The target was the large ribosomal subunit protein uL24 from Nitrosococcus oceani.

Target sequence: MRRVRVGDEVIVTAGRSKGKQGKILRILGDERVIVQDVNMVKRHTRPNPTANKPGGIIEREASIHISNVMLYNPATEKGDRIGFRRLEDGRKVRYFKSNDEIIDV

Starting minibinder sequence: QSRRERGAAEAIRYYREEFAEVGVSPAEFARAVAAVLRQGPRSVSDLYDLLEASFQRVVEAMQ

All structures and binding effects described here were computed rather than measured.

## Mutant 1

The binder mutant Ala30Glu/Met62Arg showed a loss of predicted affinity. Met62, in helix 3, had rested against target His44, which the arginine only grazed, while position 30 in helix 2 made no lasting contact as either residue. A new backbone hydrogen bond between binder Glu21 and target Arg46 apparently did not compensate. The starting design remained the template, the best design so far and the basis for the next mutant.

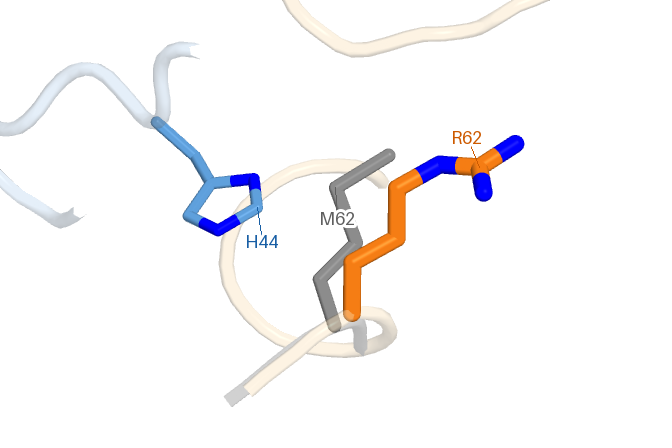
Met62Arg beside target His44, with the old side chain in gray, the new one in orange and the target in blue. Each close-up shows one of several predicted models, with close polar atoms joined by dashes; the description keeps to bonds found in a majority of the models.

## Mutant 2

Phe55Tyr/Met62Leu was predicted to strengthen binding and became the template. In helix 3, Phe55 had lain against target Arg43 and Arg60. Tyrosine, which adds a hydroxyl, kept the Arg43 contact and hydrogen-bonded to the backbone of target His44, while Leu62 preserved the packing against that histidine. Binder Glu52 also moved its salt bridge from target Arg60 to Arg43. The new hydrogen bond may have helped, but the two mutations were not separated.

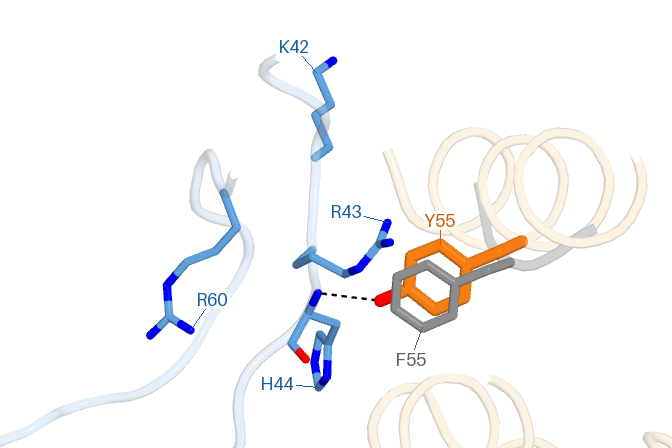
Phe55Tyr with target Lys42, Arg43, His44 and Arg60.

## Mutant 3

The Tyr55Leu mutant bound less well in the model and was dropped. Leucine still met target Arg43 but, lacking a polar group, gave up the hydrogen bond to target His44. Binder Val59 and Gln63 also lost contact with target Ile57. These losses seemingly outweighed new contacts from binder Glu21 to target Thr45, Arg46 and Arg60.

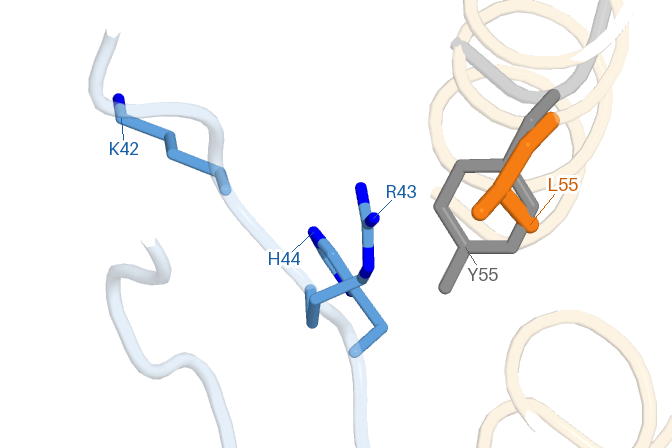
Tyr55Leu with target Lys42, Arg43 and His44.

## Mutant 4

When Tyr55Leu/Leu62Arg was applied, predicted binding rose slightly, and this mutant became the template. The contact changes of mutant 3 recurred. In addition, Arg62 lost the hold that leucine had on target His44, and binder Gln56 lost its hydrogen bond to the backbone of target Lys42. Only Arg62 distinguished this sequence from mutant 3, so it evidently helped in this background, although the contacts did not explain why.

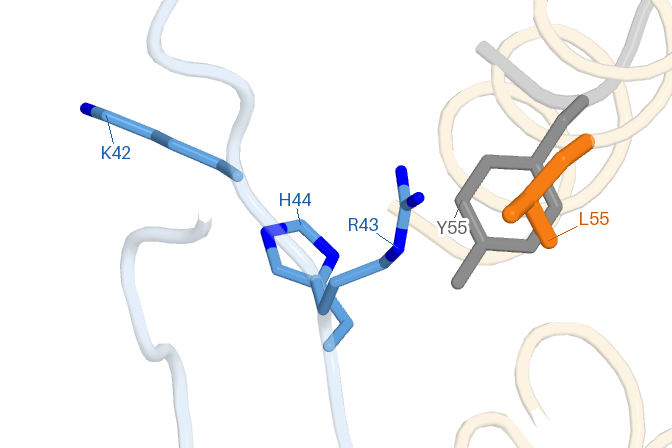
The Tyr55Leu mutation of this pair, with target Lys42, Arg43 and His44.

## Mutant 5

Gly7Asp brought a large loss of predicted affinity and was rejected. Gly7, in helix 1, had no stable contact with the target, whereas aspartate placed a negative charge near target Asp30. Repulsion between the carboxylates was the likely cause.

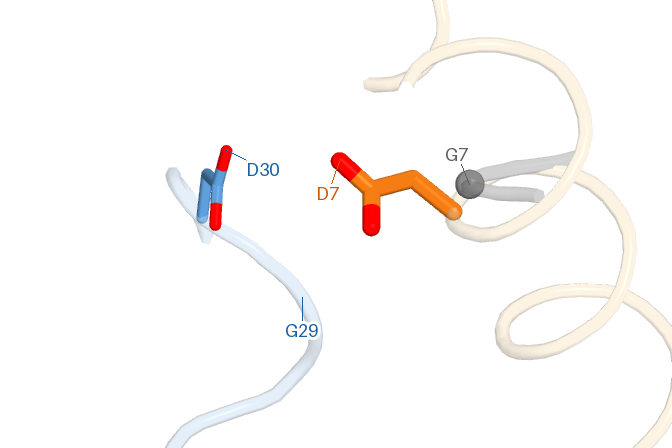
Gly7Asp with target Gly29 and Asp30.

## Mutant 6

Tyr14Trp/Leu55Tyr was predicted to weaken binding greatly, leaving the template unchanged. Tyr14, in helix 1, had lain against target Arg26 and Leu28, and Leu55 against target Arg43, but the mutant could not be placed reliably on the target. Since Tyr55 had been accommodated earlier, the bulkier tryptophan was the likelier cause, though it was not tested alone.

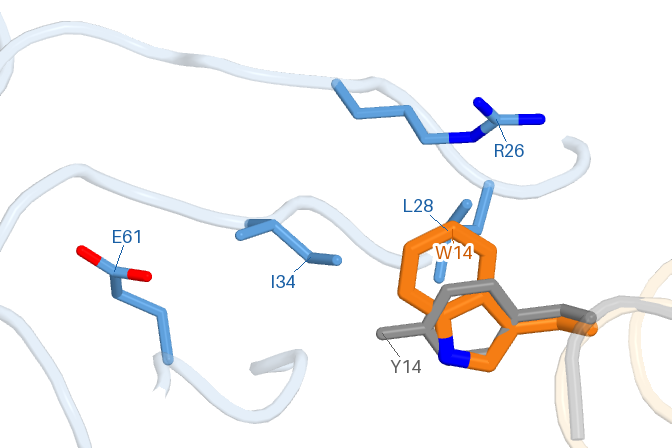
Tyr14Trp with target Arg26, Leu28, Ile34 and Glu61.

## Mutant 7

The Arg38Ala/Leu55Tyr mutant was modelled as a far poorer binder and was discarded. Arg38, in helix 2, had no persistent target contact, and the mutant's binding mode was uncertain, so contacts offered no explanation. The arginine may have supported the binder's fold, or Tyr55 may have been ill-suited to a template carrying Arg62.

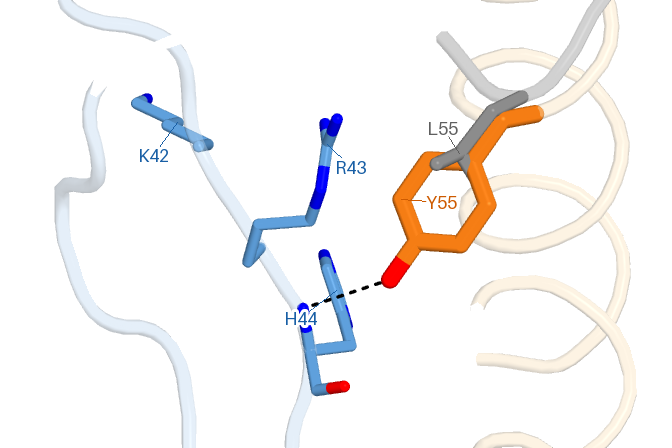
Leu55Tyr with target Lys42, Arg43 and His44.

## Mutant 8

With Leu47Ala, predicted binding fell sharply, and the template was retained. Leu47, in helix 3, had not steadily engaged the target, yet shortening it left no trustworthy model of the complex. The leucine probably helped to hold the binder's helices together.

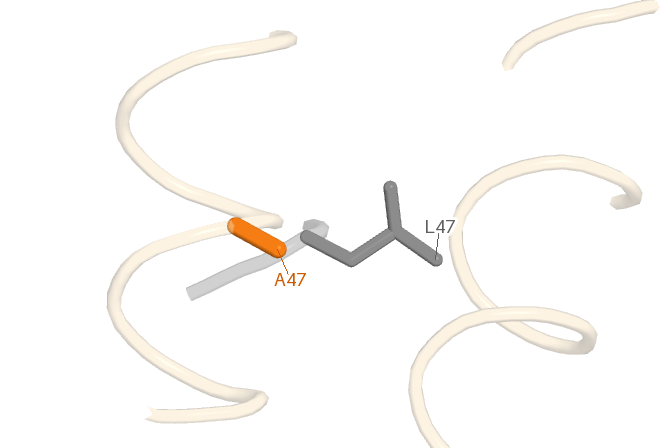
Leu47Ala, with no target residue near enough to be drawn.

## Mutant 9

Ala27Glu/Ala35Glu gave about the same predicted affinity as the template and was not adopted. Neither helix 2 position made a lasting target contact before or after mutation, which presumably explained why the added charges were tolerated.

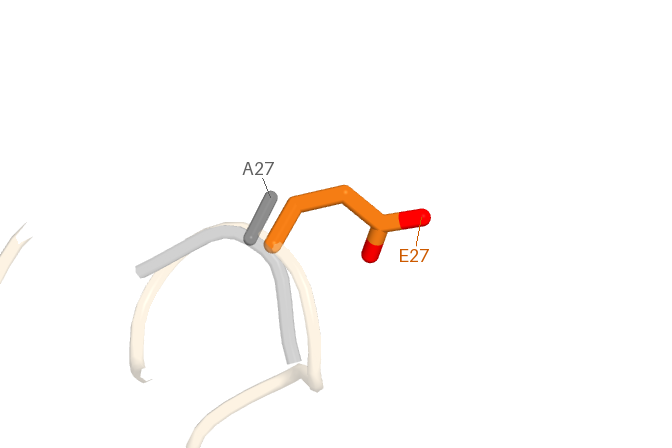
Ala27Glu, with no target residue within drawing range.

## Mutant 10

Tyr14Glu/Asp49Gln was predicted to weaken binding severely and was set aside. It removed both the aromatic ring lying against target Arg26 and Leu28 and the helix 3 charge paired with target Arg32. Either loss could have mattered, and the new complex was too uncertain for its contacts to be interpreted.

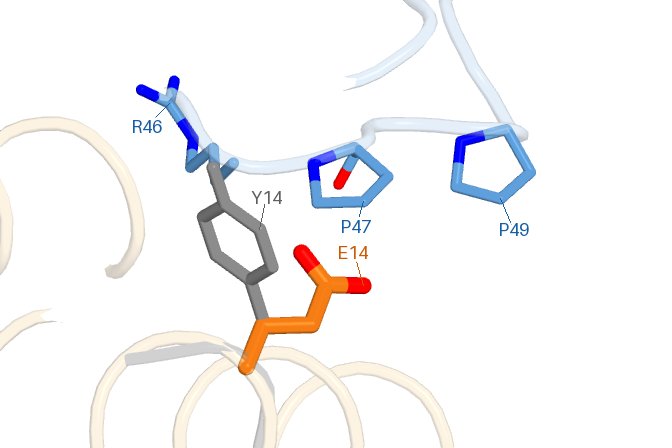
Tyr14Glu with target Arg46, Pro47 and Pro49, the old binder superimposed on the new pose.

## Mutant 11

The Ser45Leu mutant was expected to bind far worse and was dropped. Ser45, in helix 3, had hydrogen-bonded to target Arg32 through both side chain and backbone. Leucine has no hydroxyl and may have crowded this polar site, although no dependable binding geometry emerged to confirm this.

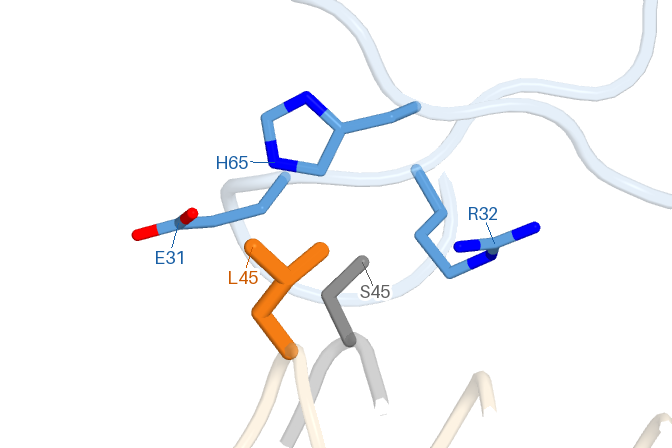
Ser45Leu with target Glu31, Arg32 and His65.

## Mutant 12

When Gly23Glu was introduced, predicted binding went up, and the mutant became the template. Gly23, in the loop after helix 1, had only brushed target Arg46. Glu23 lay against that arginine and formed a backbone-to-backbone hydrogen bond with target His44. The backbones of binder Ala20 and Val22 also gained hydrogen bonds to Arg46, and binder Phe19 settled against target Arg43.

In exchange, binder Glu21 lost its contacts with target Thr45 and Arg60, and Val22 its packing against His44. Glu23 formed no salt bridge, so the benefit may have come from replacing a flexible glycine with a residue that steadied the loop and offered more surface.

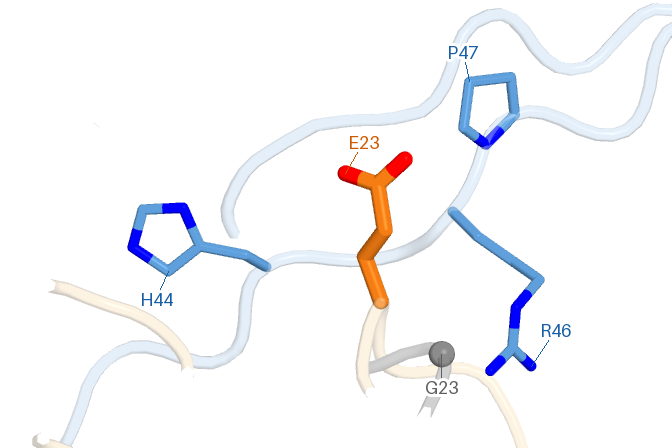
Gly23Glu with target His44, Arg46 and Pro47.

## Mutant 13

Tyr15Phe/Gln56Asp produced a large loss of predicted affinity and was not kept. In helix 1, Tyr15 had lightly touched target Arg43, a contact that phenylalanine did not maintain. In helix 3, Gln56 had skimmed target Lys42 and Arg43, and aspartate skimmed only the latter. Binder Val59 lost its packing against target His44, while binder Gln63 gained a hydrogen bond there. These modest changes did not readily account for so large an effect.

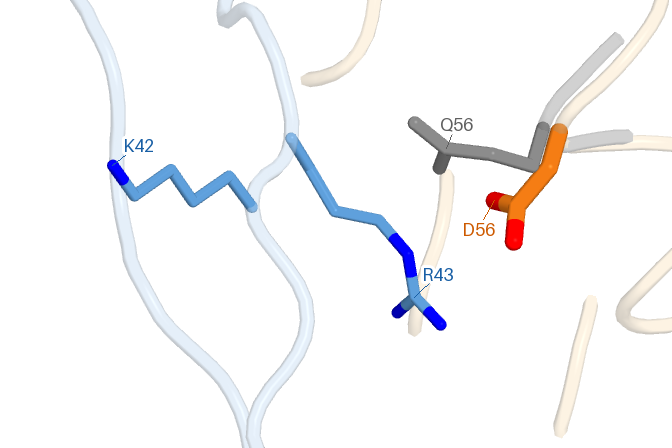
Gln56Asp with target Lys42 and Arg43.

## Mutant 14

Phe19Gln/Asp49Pro was predicted to weaken binding greatly, and the template stood. Gln19, in helix 1, kept the contact with target Arg43 and added a hydrogen bond, but Pro49 merely rested against target Arg32, where aspartate had formed a salt bridge. Binder Arg3 lost its salt bridge to target Asp30, and binder Glu18 exchanged target Arg43 and Arg60 for Arg26. Proline may have distorted helix 3 and shifted the binder, although its effect was not isolated.

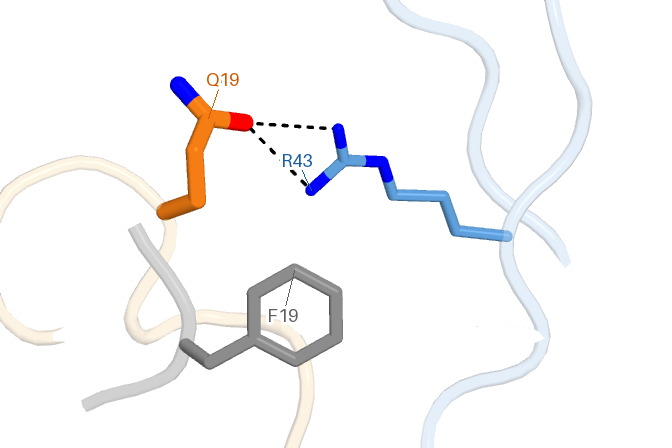
Phe19Gln with target Arg43, the old binder superimposed on the new pose.

## Mutant 15

The Glu23Gly/Ala35Glu mutant bound worse in the model and was rejected. Glycine made a backbone hydrogen bond to target Arg46 but lost the glutamate's packing there and its backbone bond to target His44. Binder Phe19 left target Arg43, and binder Ala20 and Glu21 lost their bonds to Arg46. Position 35 stayed clear of the target and had tolerated glutamate in mutant 9, so the return to glycine was probably responsible.

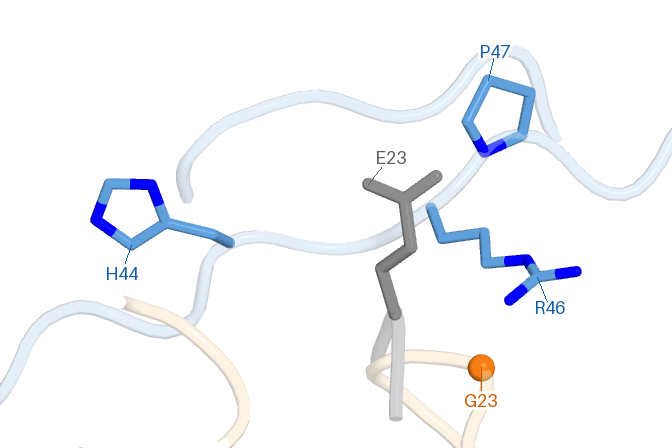
Glu23Gly with target His44, Arg46 and Pro47.

## Mutant 16

With Tyr48Lys/Asp49Gln, predicted binding dropped steeply, and the template was kept. In helix 3, Tyr48 had lain against target Leu28 and Arg32, and Asp49 had paired with that arginine. The mutant's placement was unreliable, but losing a ring and an acid while adding a positive charge near Arg32 plausibly disfavored this site.

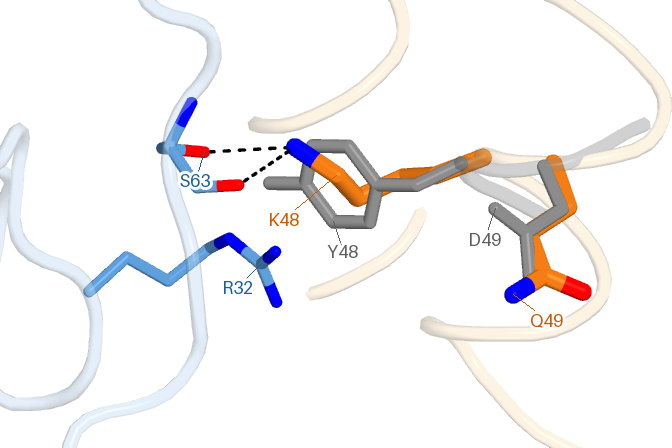
Tyr48Lys/Asp49Gln with target Arg32 and Ser63, the old binder superimposed on the new pose.

## The final design and the target's preferences

The best design was mutant 12, which differed from the start by Gly23Glu/Phe55Leu/Met62Arg. It was predicted to bind far better than the starting design, with a confidently modelled interface.

Final sequence: QSRRERGAAEAIRYYREEFAEVEVSPAEFARAVAAVLRQGPRSVSDLYDLLEASLQRVVEARQ

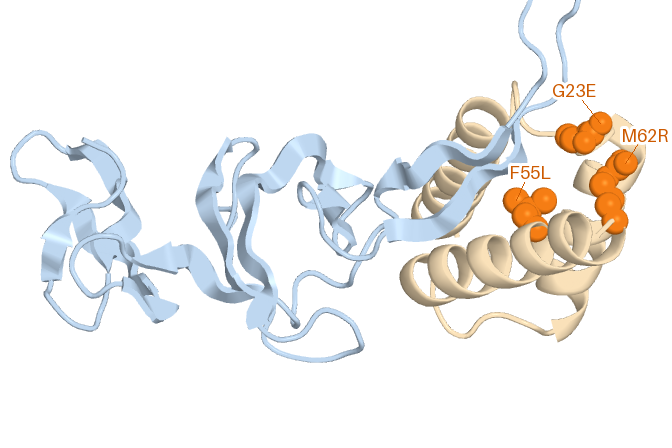
The final complex, with the target in pale blue, the binder in pale orange and the side chains that differ from the start as orange spheres.

The predictions favored a binder that met this arginine-rich surface with acids and aromatic rings. Binder Glu18 paired with target Arg43 and Arg60, Glu52 with target Arg43, and Asp49 with target Arg32, while binder Arg3 complemented target Asp30. Among the binder's rings, Tyr14 covered target Arg26 and Leu28, Tyr48 target Leu28 and Arg32, and Phe19 target Arg43. The small, polar Ser45 of the binder suited target Arg32. Binder loop residues 20 to 24 held target His44 and Arg46 through backbone hydrogen bonds, with glutamate preferred over glycine at position 23, and binder Val59 and Gln63 added packing against His44. Preferences at binder positions 55 and 62 depended on the accompanying mutations.

The predictions disfavored an acid at binder position 7, a bulky hydrophobic residue at 45 and truncation of Leu47. Replacing binder Tyr14, Tyr48 or Asp49 also fared badly, as did Tyr15Phe/Gln56Asp and Arg38Ala/Leu55Tyr, although that evidence came only from paired mutations.